Scientist: Which surface does this nanobody cover on its target, a WGR domain-containing protein from the Pseudomonas syringae group?

Target: MNAPLRFNDALLIAGHAFEPFQCVAWAPQDGNGELSLTVIDRTSNRIGRKQIPSSTYSDKRQLASALEQARAEISNEGYDLEPWTMPA

Starting nanobody: DVQLVESGGGLVQPGGSLRLSCAASGDISNALRVGWYRQAPGKQRELVATIYSDGSILYADSVKGRFTISRDNAKNTVYLQMNSLRPEDTAVYYCNALLRFSHLVLIDYWGQGTLVTVSS

Here is the predicted structure of the unmutated complex.
């Protein structure tokens, strides 16, 4: 139950946090383990970007907070996101 | 869970040739695109060559006629044959692949880079 989230688990969770929009993720390159997300609209315009270190995305509570912050930023730009809650 | 590892870089004299290889740890045969980028010191990363999923290929104008991109899906490898090398081709060359992770998520994979130095 308290096991750290793996990169792919965090990525699946993050992908649903910005429905109906699609995400492009940048896989970690330099040993930092950073999750870099770009949220795009239907015409491929960037509408949001978030970089989440592994210490954050491996912890469900911290990941939830980061995704909620990114959602708020996108909503403040006028985009309509589907309702979302962090999965149990 | 794909890792890209470039190899084949090195020091070469002007007019020489090198062949870069990019080995993928996972299947990239269904990538939306695979390609090569380069970054010279103090400059922005730039496209060199890309193969799209429909088989079409795009080259930067600066390398057309000198560089050839190819792929071998059986070996899960992308190649860049570089001929008639010039000092301005000196850069770190990066392999890139864009893959679908899920219906909502794409992943843009990058290698660590391989250095090509063209100098007399």
């Amino acid at each position: 139950m308290n096991a750290p989230l793996r990169f792919n688990d965090a990525l699946l969770i993050a992908g649903h946090a910005f429905e109906p929009f699609q995400c492009v993720a940048w896989a970690p390159q330099d040993g930092n383990g950073e999750l870099s997300l770009t949220v795009i609209d239907r015409t491929s315009n960037r509408i949001g970007r978030k970089q989440i270190p592994s210490s954050t995305y491996s912890d469900k509570r911290q990941l939830a907070s980061a995704l909620e912050q990114a959602r708020a930023e996108i909503s403040n730009e006028g985009y309509d996101l589907e309702p979302w809650t962090m999965p149990a | 869970d794909v890792q890209l590892v470039e190899s084949g870089g090195g020091l070469v004299q002007p007019g020489g040739s090198l062949r870069l290889s990019c080995a993928a740890s996972g299947d990239i045969s269904n990538a939306l695109r695979v390609g090569w980028y380069r970054q010279a010191p103090g400059k922005q990363r730039e496209l060199v060559a890309t193969i799209y999923s429909d088989g079409s290929i795009l080259y930067a104008d600066s390398v057309k006629g000198r560089f050839t991109i190819s792929r071998d899906n059986a070996k899960n490898t992308v190649y860049l044959q570089m001929n008639s090398l010039r000092p301005e081709d000196t850069a770190v060359y990066y392999c890139n692949a864009l893959l679908r992770f899920s219906h909502l998520v794409l992943i843009d994979y990058w290698g660590q880079g391989t250095l090509v130095t063209v100098s007399s």

Colleague: A helical patch and the neighbouring strand. The binder's CDR3 hydrogen-bonds, backbone to backbone, with target Cys23 and Ala25, and rests against helical residues including Leu11. Numbering is sequential along each chain, without an antibody scheme. Every structure, gain, loss and tie here is computed rather than measured.

Scientist: Rate the first trial, F101W with L104T in the binder's CDR3: helps, hurts, or neutral?

Colleague: It helps predicted binding, making this the current lead. Trp101 lies against target Asn8, Leu11 and Leu12, as phenylalanine did, but offers a broader ring. Thr104 gives up leucine's contact with target His16, stays beside Glu19 and hydrogen-bonds to Gly15's backbone. Either substitution could be responsible.

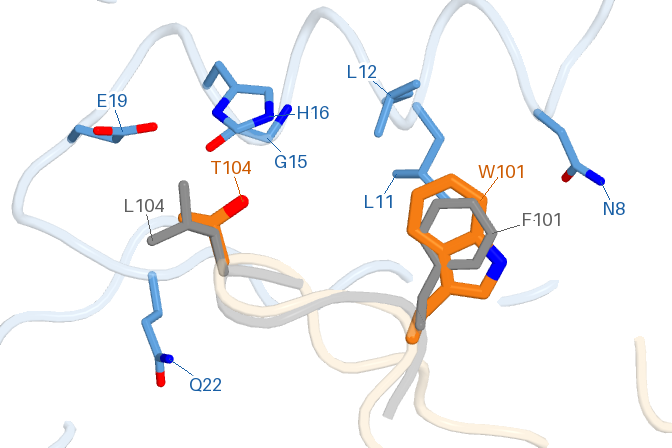
F101W and L104T near target Leu11, Leu12 and Gly15, with old side chains gray, new ones orange and target residues blue. Throughout, dashed lines are the polar contacts of just the one model drawn; some don't hold up in repeat predictions, and the text doesn't count them.

Scientist: I'm curious whether H103I with T104I holds the target more firmly than the current lead does.

Colleague: No, far less firmly by prediction, with no reliable pose. His103 had a backbone hydrogen bond to target Gln22, and Thr104 bonded to Gly15. Adjacent isoleucines may suit this rather polar spot poorly.

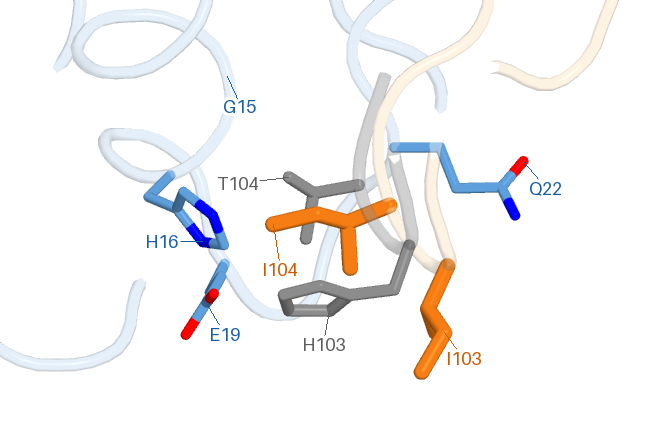
H103I and T104I near target Gly15, Glu19 and Gln22.

Scientist: Is complex formation favoured or disfavoured by W101N with V105Y?

Colleague: Strongly disfavoured in the prediction, and the binder's placement becomes uncertain. Both original residues touched target Leu11. Asparagine offers little nonpolar surface, while tyrosine may be too large for valine's space.

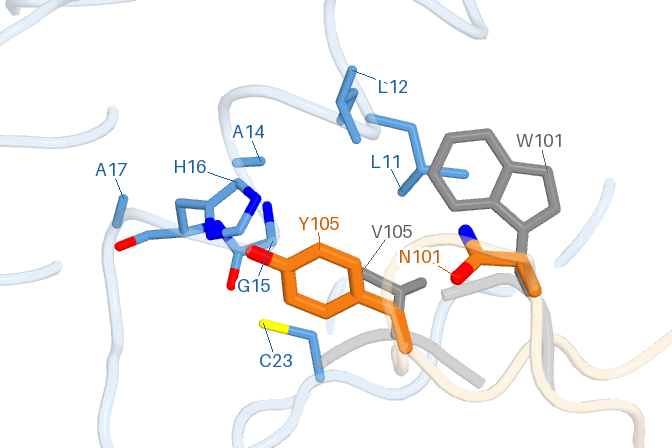
W101N and V105Y, laid onto the earlier pose, near target Leu11, Leu12 and Gly15.

Scientist: How do you rate W101H with V105I?

Colleague: It hurts predicted binding badly, again leaving no dependable pose. Histidine is smaller and more polar than tryptophan, so may cover the target's leucines poorly. Isoleucine's extra carbon could also crowd the contact with Leu11.

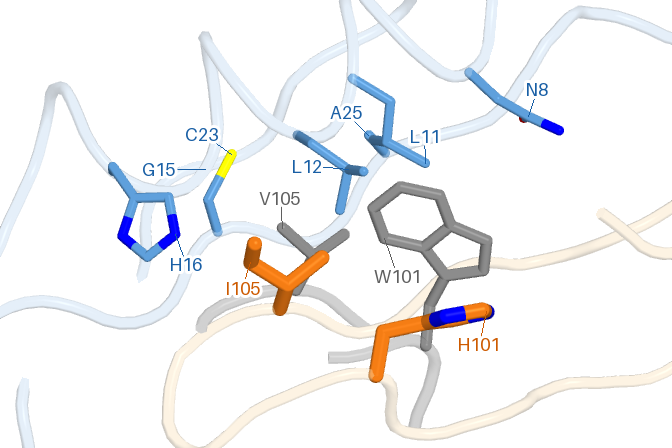
W101H and V105I near target Asn8, Leu11 and Leu12.

Scientist: Does H103R with D108A leave the target more firmly bound?

Colleague: Yes, more firmly in the model, and both substitutions carry forward. Arg103 keeps the backbone bond to target Gln22 and adds a salt bridge to Glu19, a plausible source of the gain. Ala108 retains aspartate's backbone bonds to target Ala25 and Ala27, which need no particular side chain. Binder Ile107 loses contact with Leu11.

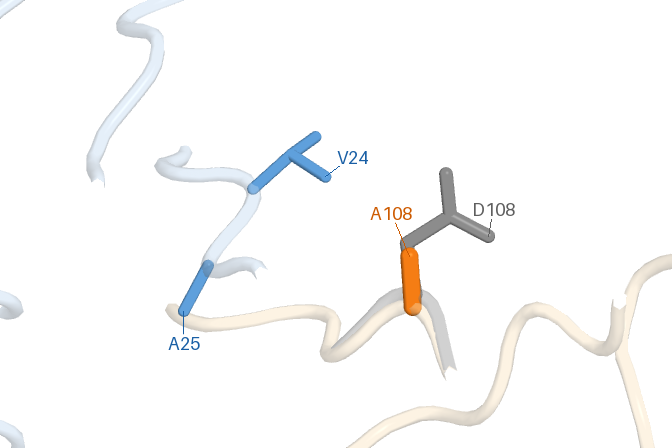
D108A near target Val24 and Ala25.

Scientist: Is the complex favoured by R100F with R103L?

Colleague: It is predicted to be heavily disfavoured, without a trustworthy pose. Arg100 only grazed target Gln22, but leucine cannot reproduce Arg103's salt bridge to Glu19. Removing two positive charges near that acidic residue may be the cost.

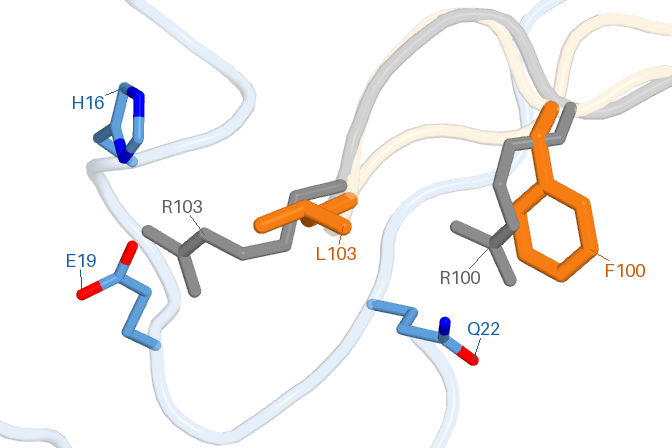
R100F and R103L near target His16, Glu19 and Gln22.

Scientist: Rate R100I with Y109W.

Colleague: It hurts considerably in the prediction. Ile100 loses arginine's faint contact with target Gln22, Trp109 sits against Ala27 as tyrosine did, and binder Ile107 settles against Ala25. These small shifts don't explain so large a drop.

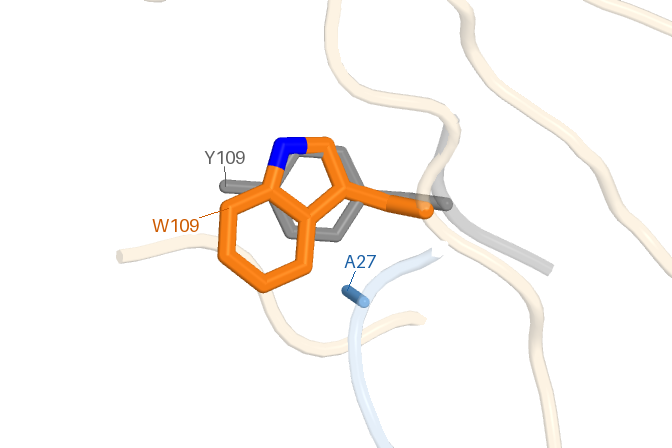
Y109W beside target Ala27.

Scientist: Would L106F with I107V tighten the hold?

Colleague: No, the modelled hold is much weaker, and no pose is convincing. Leu106 lay against target Val24 while its backbone paired with Cys23 and Ala25, an arrangement a rigid ring might disturb. Ile107 only brushed target Ala25 and Ala27, and valine is shorter still.

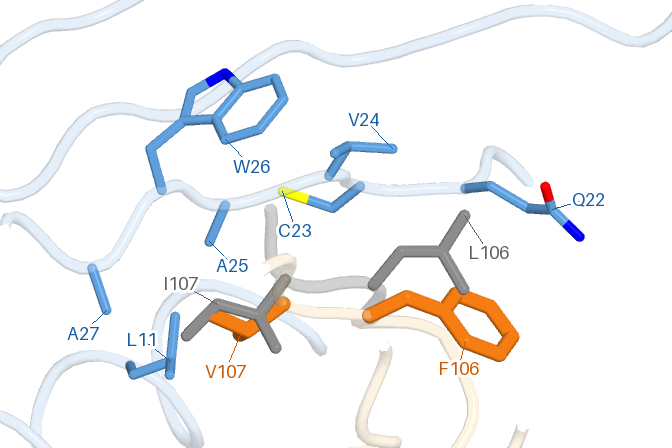
L106F and I107V near target Cys23, Val24 and Ala25.

Scientist: Do I107F and A108E favour or disfavour the complex?

Colleague: They favour it, by prediction, and join the current lead. Where isoleucine made glancing contact, Phe107 nestles against target Phe7, Leu11, Ala25 and Trp26, apparently filling a hydrophobic patch between helix and strand. Glu108 keeps the backbone bond to Ala25, though its bond to Ala27 goes, as does binder Tyr109's contact there. The ring is the likelier contributor, but isn't tested alone.

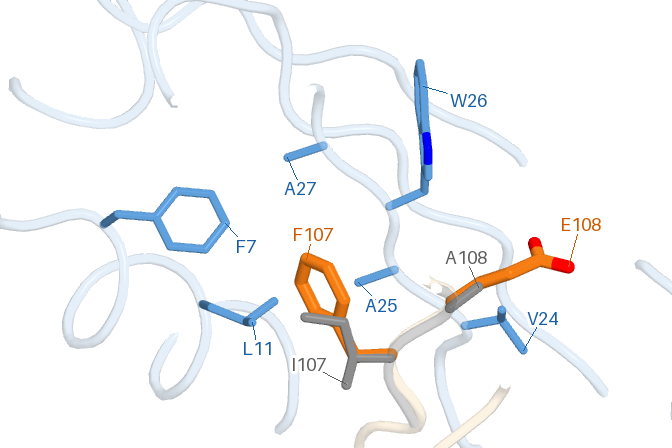
I107F and A108E near target Phe7, Leu11, Ala25 and Trp26.

Scientist: L32E in CDR1 with S53G in CDR2: helps, hurts, or neutral?

Colleague: Predicted to be about neutral, so the current lead stands. Neither position has lasting contact with the target before or after, which probably explains the indifference.

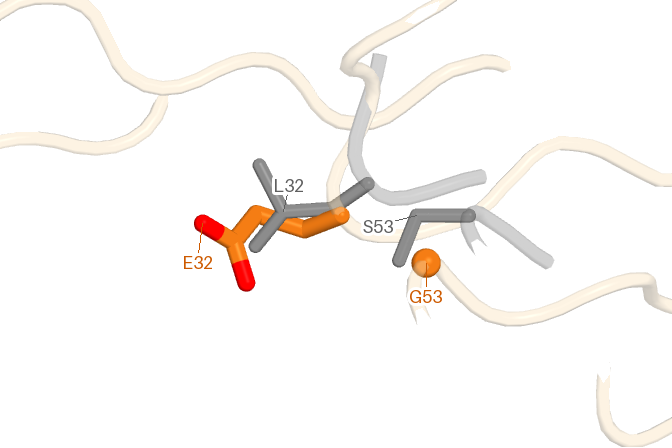
L32E and S53G, with no target residue close enough to be drawn.

Scientist: I'd like to know whether R103H with F107I gives firmer binding.

Colleague: No, predicted binding is far weaker. His103 loses the salt bridge to target Glu19 and scarcely reaches Gln22. Ile107 touches Ala25 and Ala27 but abandons Phe7, Leu11 and Trp26. Binder Glu108 and Tyr109 regain contact with Ala27, evidently without compensating. This double reversal supports the value of arginine and phenylalanine without separating their shares.

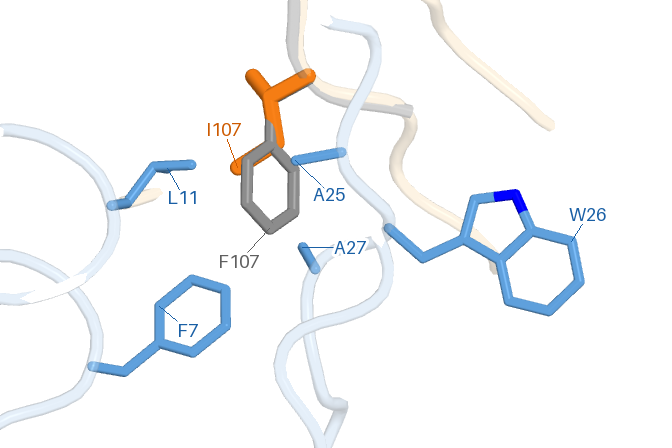
F107I near target Phe7, Leu11, Trp26 and Ala27.

Scientist: Is complex formation favoured by N30T with L32E?

Colleague: It is essentially unaffected in the prediction, and neither substitution is kept. Both CDR1 positions still lack steady target contact. Binder Arg100 gains a hydrogen bond to target Gln22, with no evident benefit.

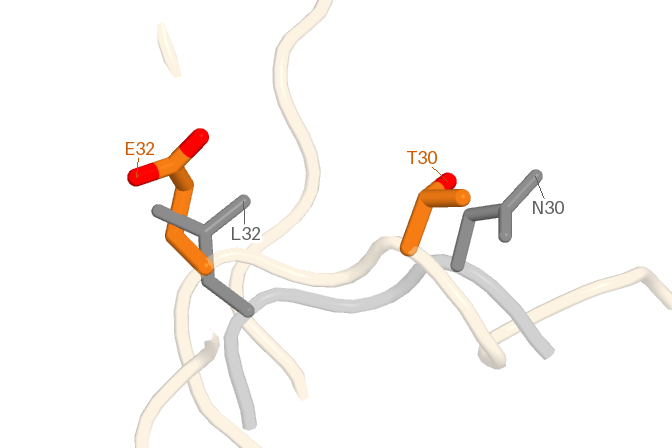
N30T and L32E, with no target residue near enough to appear.

Scientist: What's your rating of W101F with F107H?

Colleague: It hurts computed binding sharply. Phe101 preserves tryptophan's contacts with target Asn8, Leu11 and Leu12, but His107 only skims the patch that phenylalanine filled. A smaller, polar ring seems a poor match there, though reduced bulk at 101 may contribute.

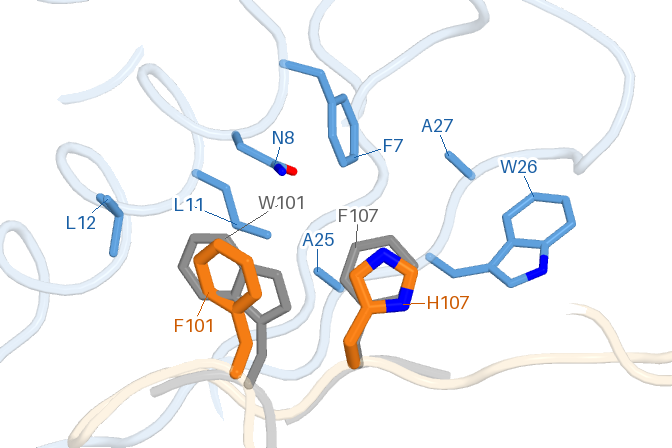
W101F and F107H near target Phe7, Leu11, Leu12 and Trp26.

Scientist: Is the target held more firmly with W101V and T104H?

Colleague: No, much less firmly, the model suggests. Val101 loses target Asn8 and Leu12 and hardly reaches Leu11. His104 trades the hydrogen bond to Gly15 for one to Glu19, and binder Arg100 bonds to Gln22. Those polar contacts apparently cannot replace a ring covering the helix.

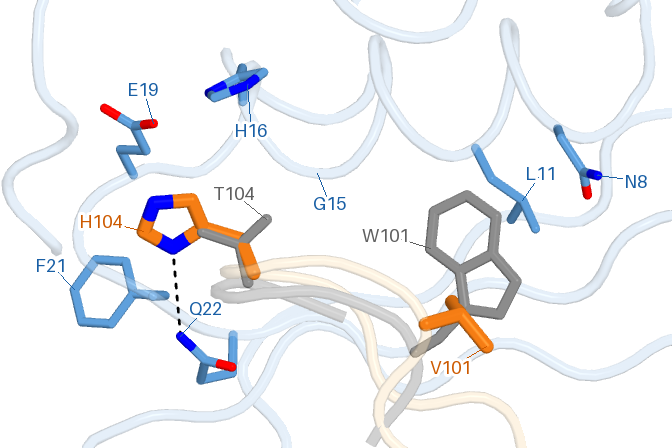
W101V and T104H near target Leu11, Gly15 and Glu19.

Scientist: Favoured or disfavoured: V105T with L106P?

Colleague: Greatly disfavoured by prediction, with no credible placement. Threonine puts a hydroxyl where valine met target Leu11. Proline lacks the backbone amide hydrogen, so probably breaks the pairing Leu106 made with target Cys23 and Ala25.

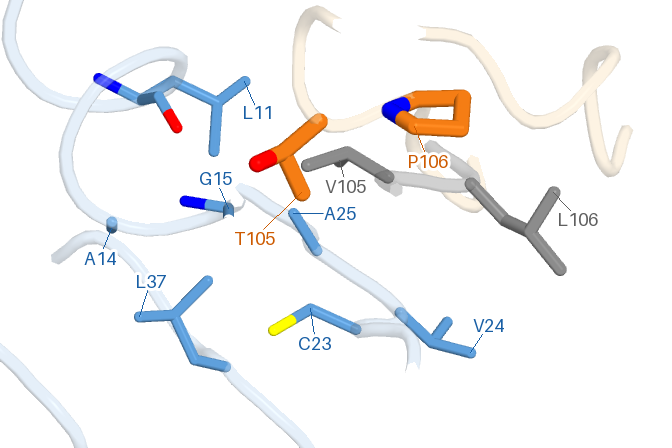
V105T and L106P, overlaid on the earlier pose, near target Leu11, Cys23 and Ala25.

Scientist: Rate T104V with L106Q.

Colleague: It helps predicted binding and becomes the current lead. Val104 loses the hydrogen bond to target Gly15 but fits against Gly15, His16 and Glu19, still pairing with Cys23, so threonine's hydroxyl looks dispensable. Gln106 preserves leucine's backbone bonds and contact with Val24. Binder Arg100 also bonds to Gln22. The contacts don't single out a cause.

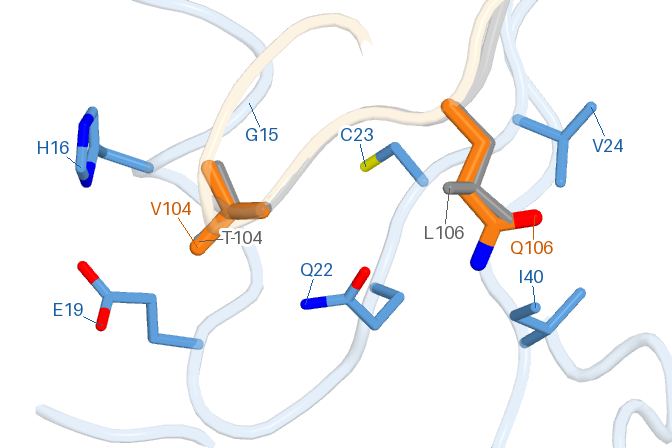
T104V and L106Q near target Gly15, His16, Glu19 and Val24.

Scientist: I'm curious whether Q106Y with F107N strengthens the grip.

Colleague: No, the predicted grip is far weaker, and the pose is unresolved. Asparagine cannot match phenylalanine's hydrophobic contact with target Phe7, Leu11 and Trp26. Tyrosine may also fit poorly where glutamine lay against Val24.

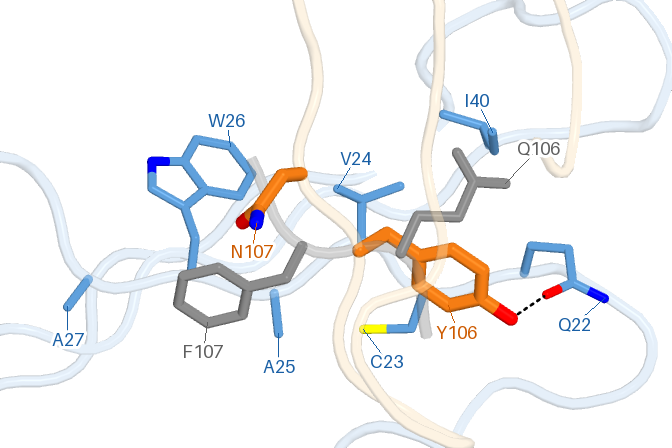
Q106Y and F107N near target Val24, Ala25 and Trp26.

Scientist: Is the complex favoured by L98F with E108Y?

Colleague: It is markedly disfavoured in the model, with no reliable arrangement. Leu98 lightly touched target Val24, and Glu108's backbone bonded to Ala25. Two added rings might crowd the strand, but that is conjecture.

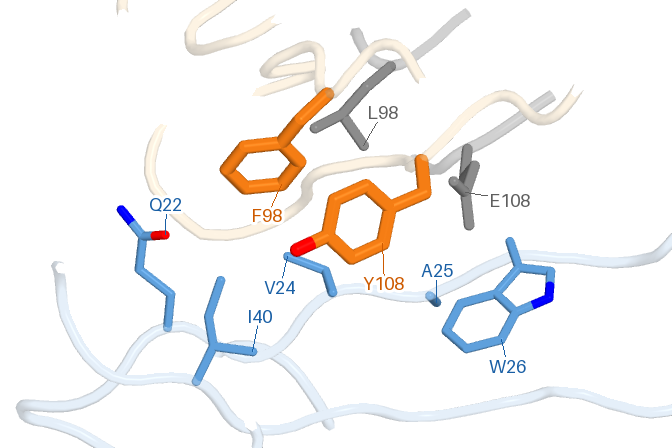
L98F and E108Y near target Val24, Ala25 and Trp26.

Scientist: Which design comes out best overall?

Colleague: The one carrying F101W, H103R, L104V, L106Q, I107F and D108E relative to the start. Its predicted binding is far better, and its modelled interface is confident.

Final nanobody: DVQLVESGGGLVQPGGSLRLSCAASGDISNALRVGWYRQAPGKQRELVATIYSDGSILYADSVKGRFTISRDNAKNTVYLQMNSLRPEDTAVYYCNALLRWSRVVQFEYWGQGTLVTVSS

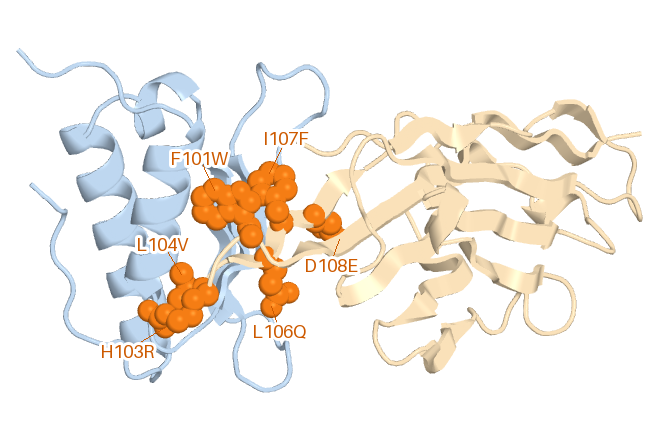
The whole final complex, with the target pale blue, the binder pale orange and side chains that differ from the start as orange spheres.

Scientist: What does this target want from a binder?

Colleague: The predictions favour a CDR3 whose backbone at 104, 106 and 108 pairs with target Cys23 and Ala25. They favour large hydrophobic rings alongside it: tryptophan at 101 over target Leu11 and Leu12, and phenylalanine at 107 against Phe7, Leu11 and Trp26. Arginine at 103 complements target Glu19. Compact valine suits 104 and 105, while 106 accepts leucine or glutamine, and 108 aspartate, alanine or glutamate. Framework Trp110 supplies further contact with target Trp26.

They argue against small or polar residues at 101 and 107, proline at 106, rings at 105, 106 or 108, and hydrophobic replacements for the arginines at 100 and 103. Since every substitution comes paired with another, these preferences remain inferences.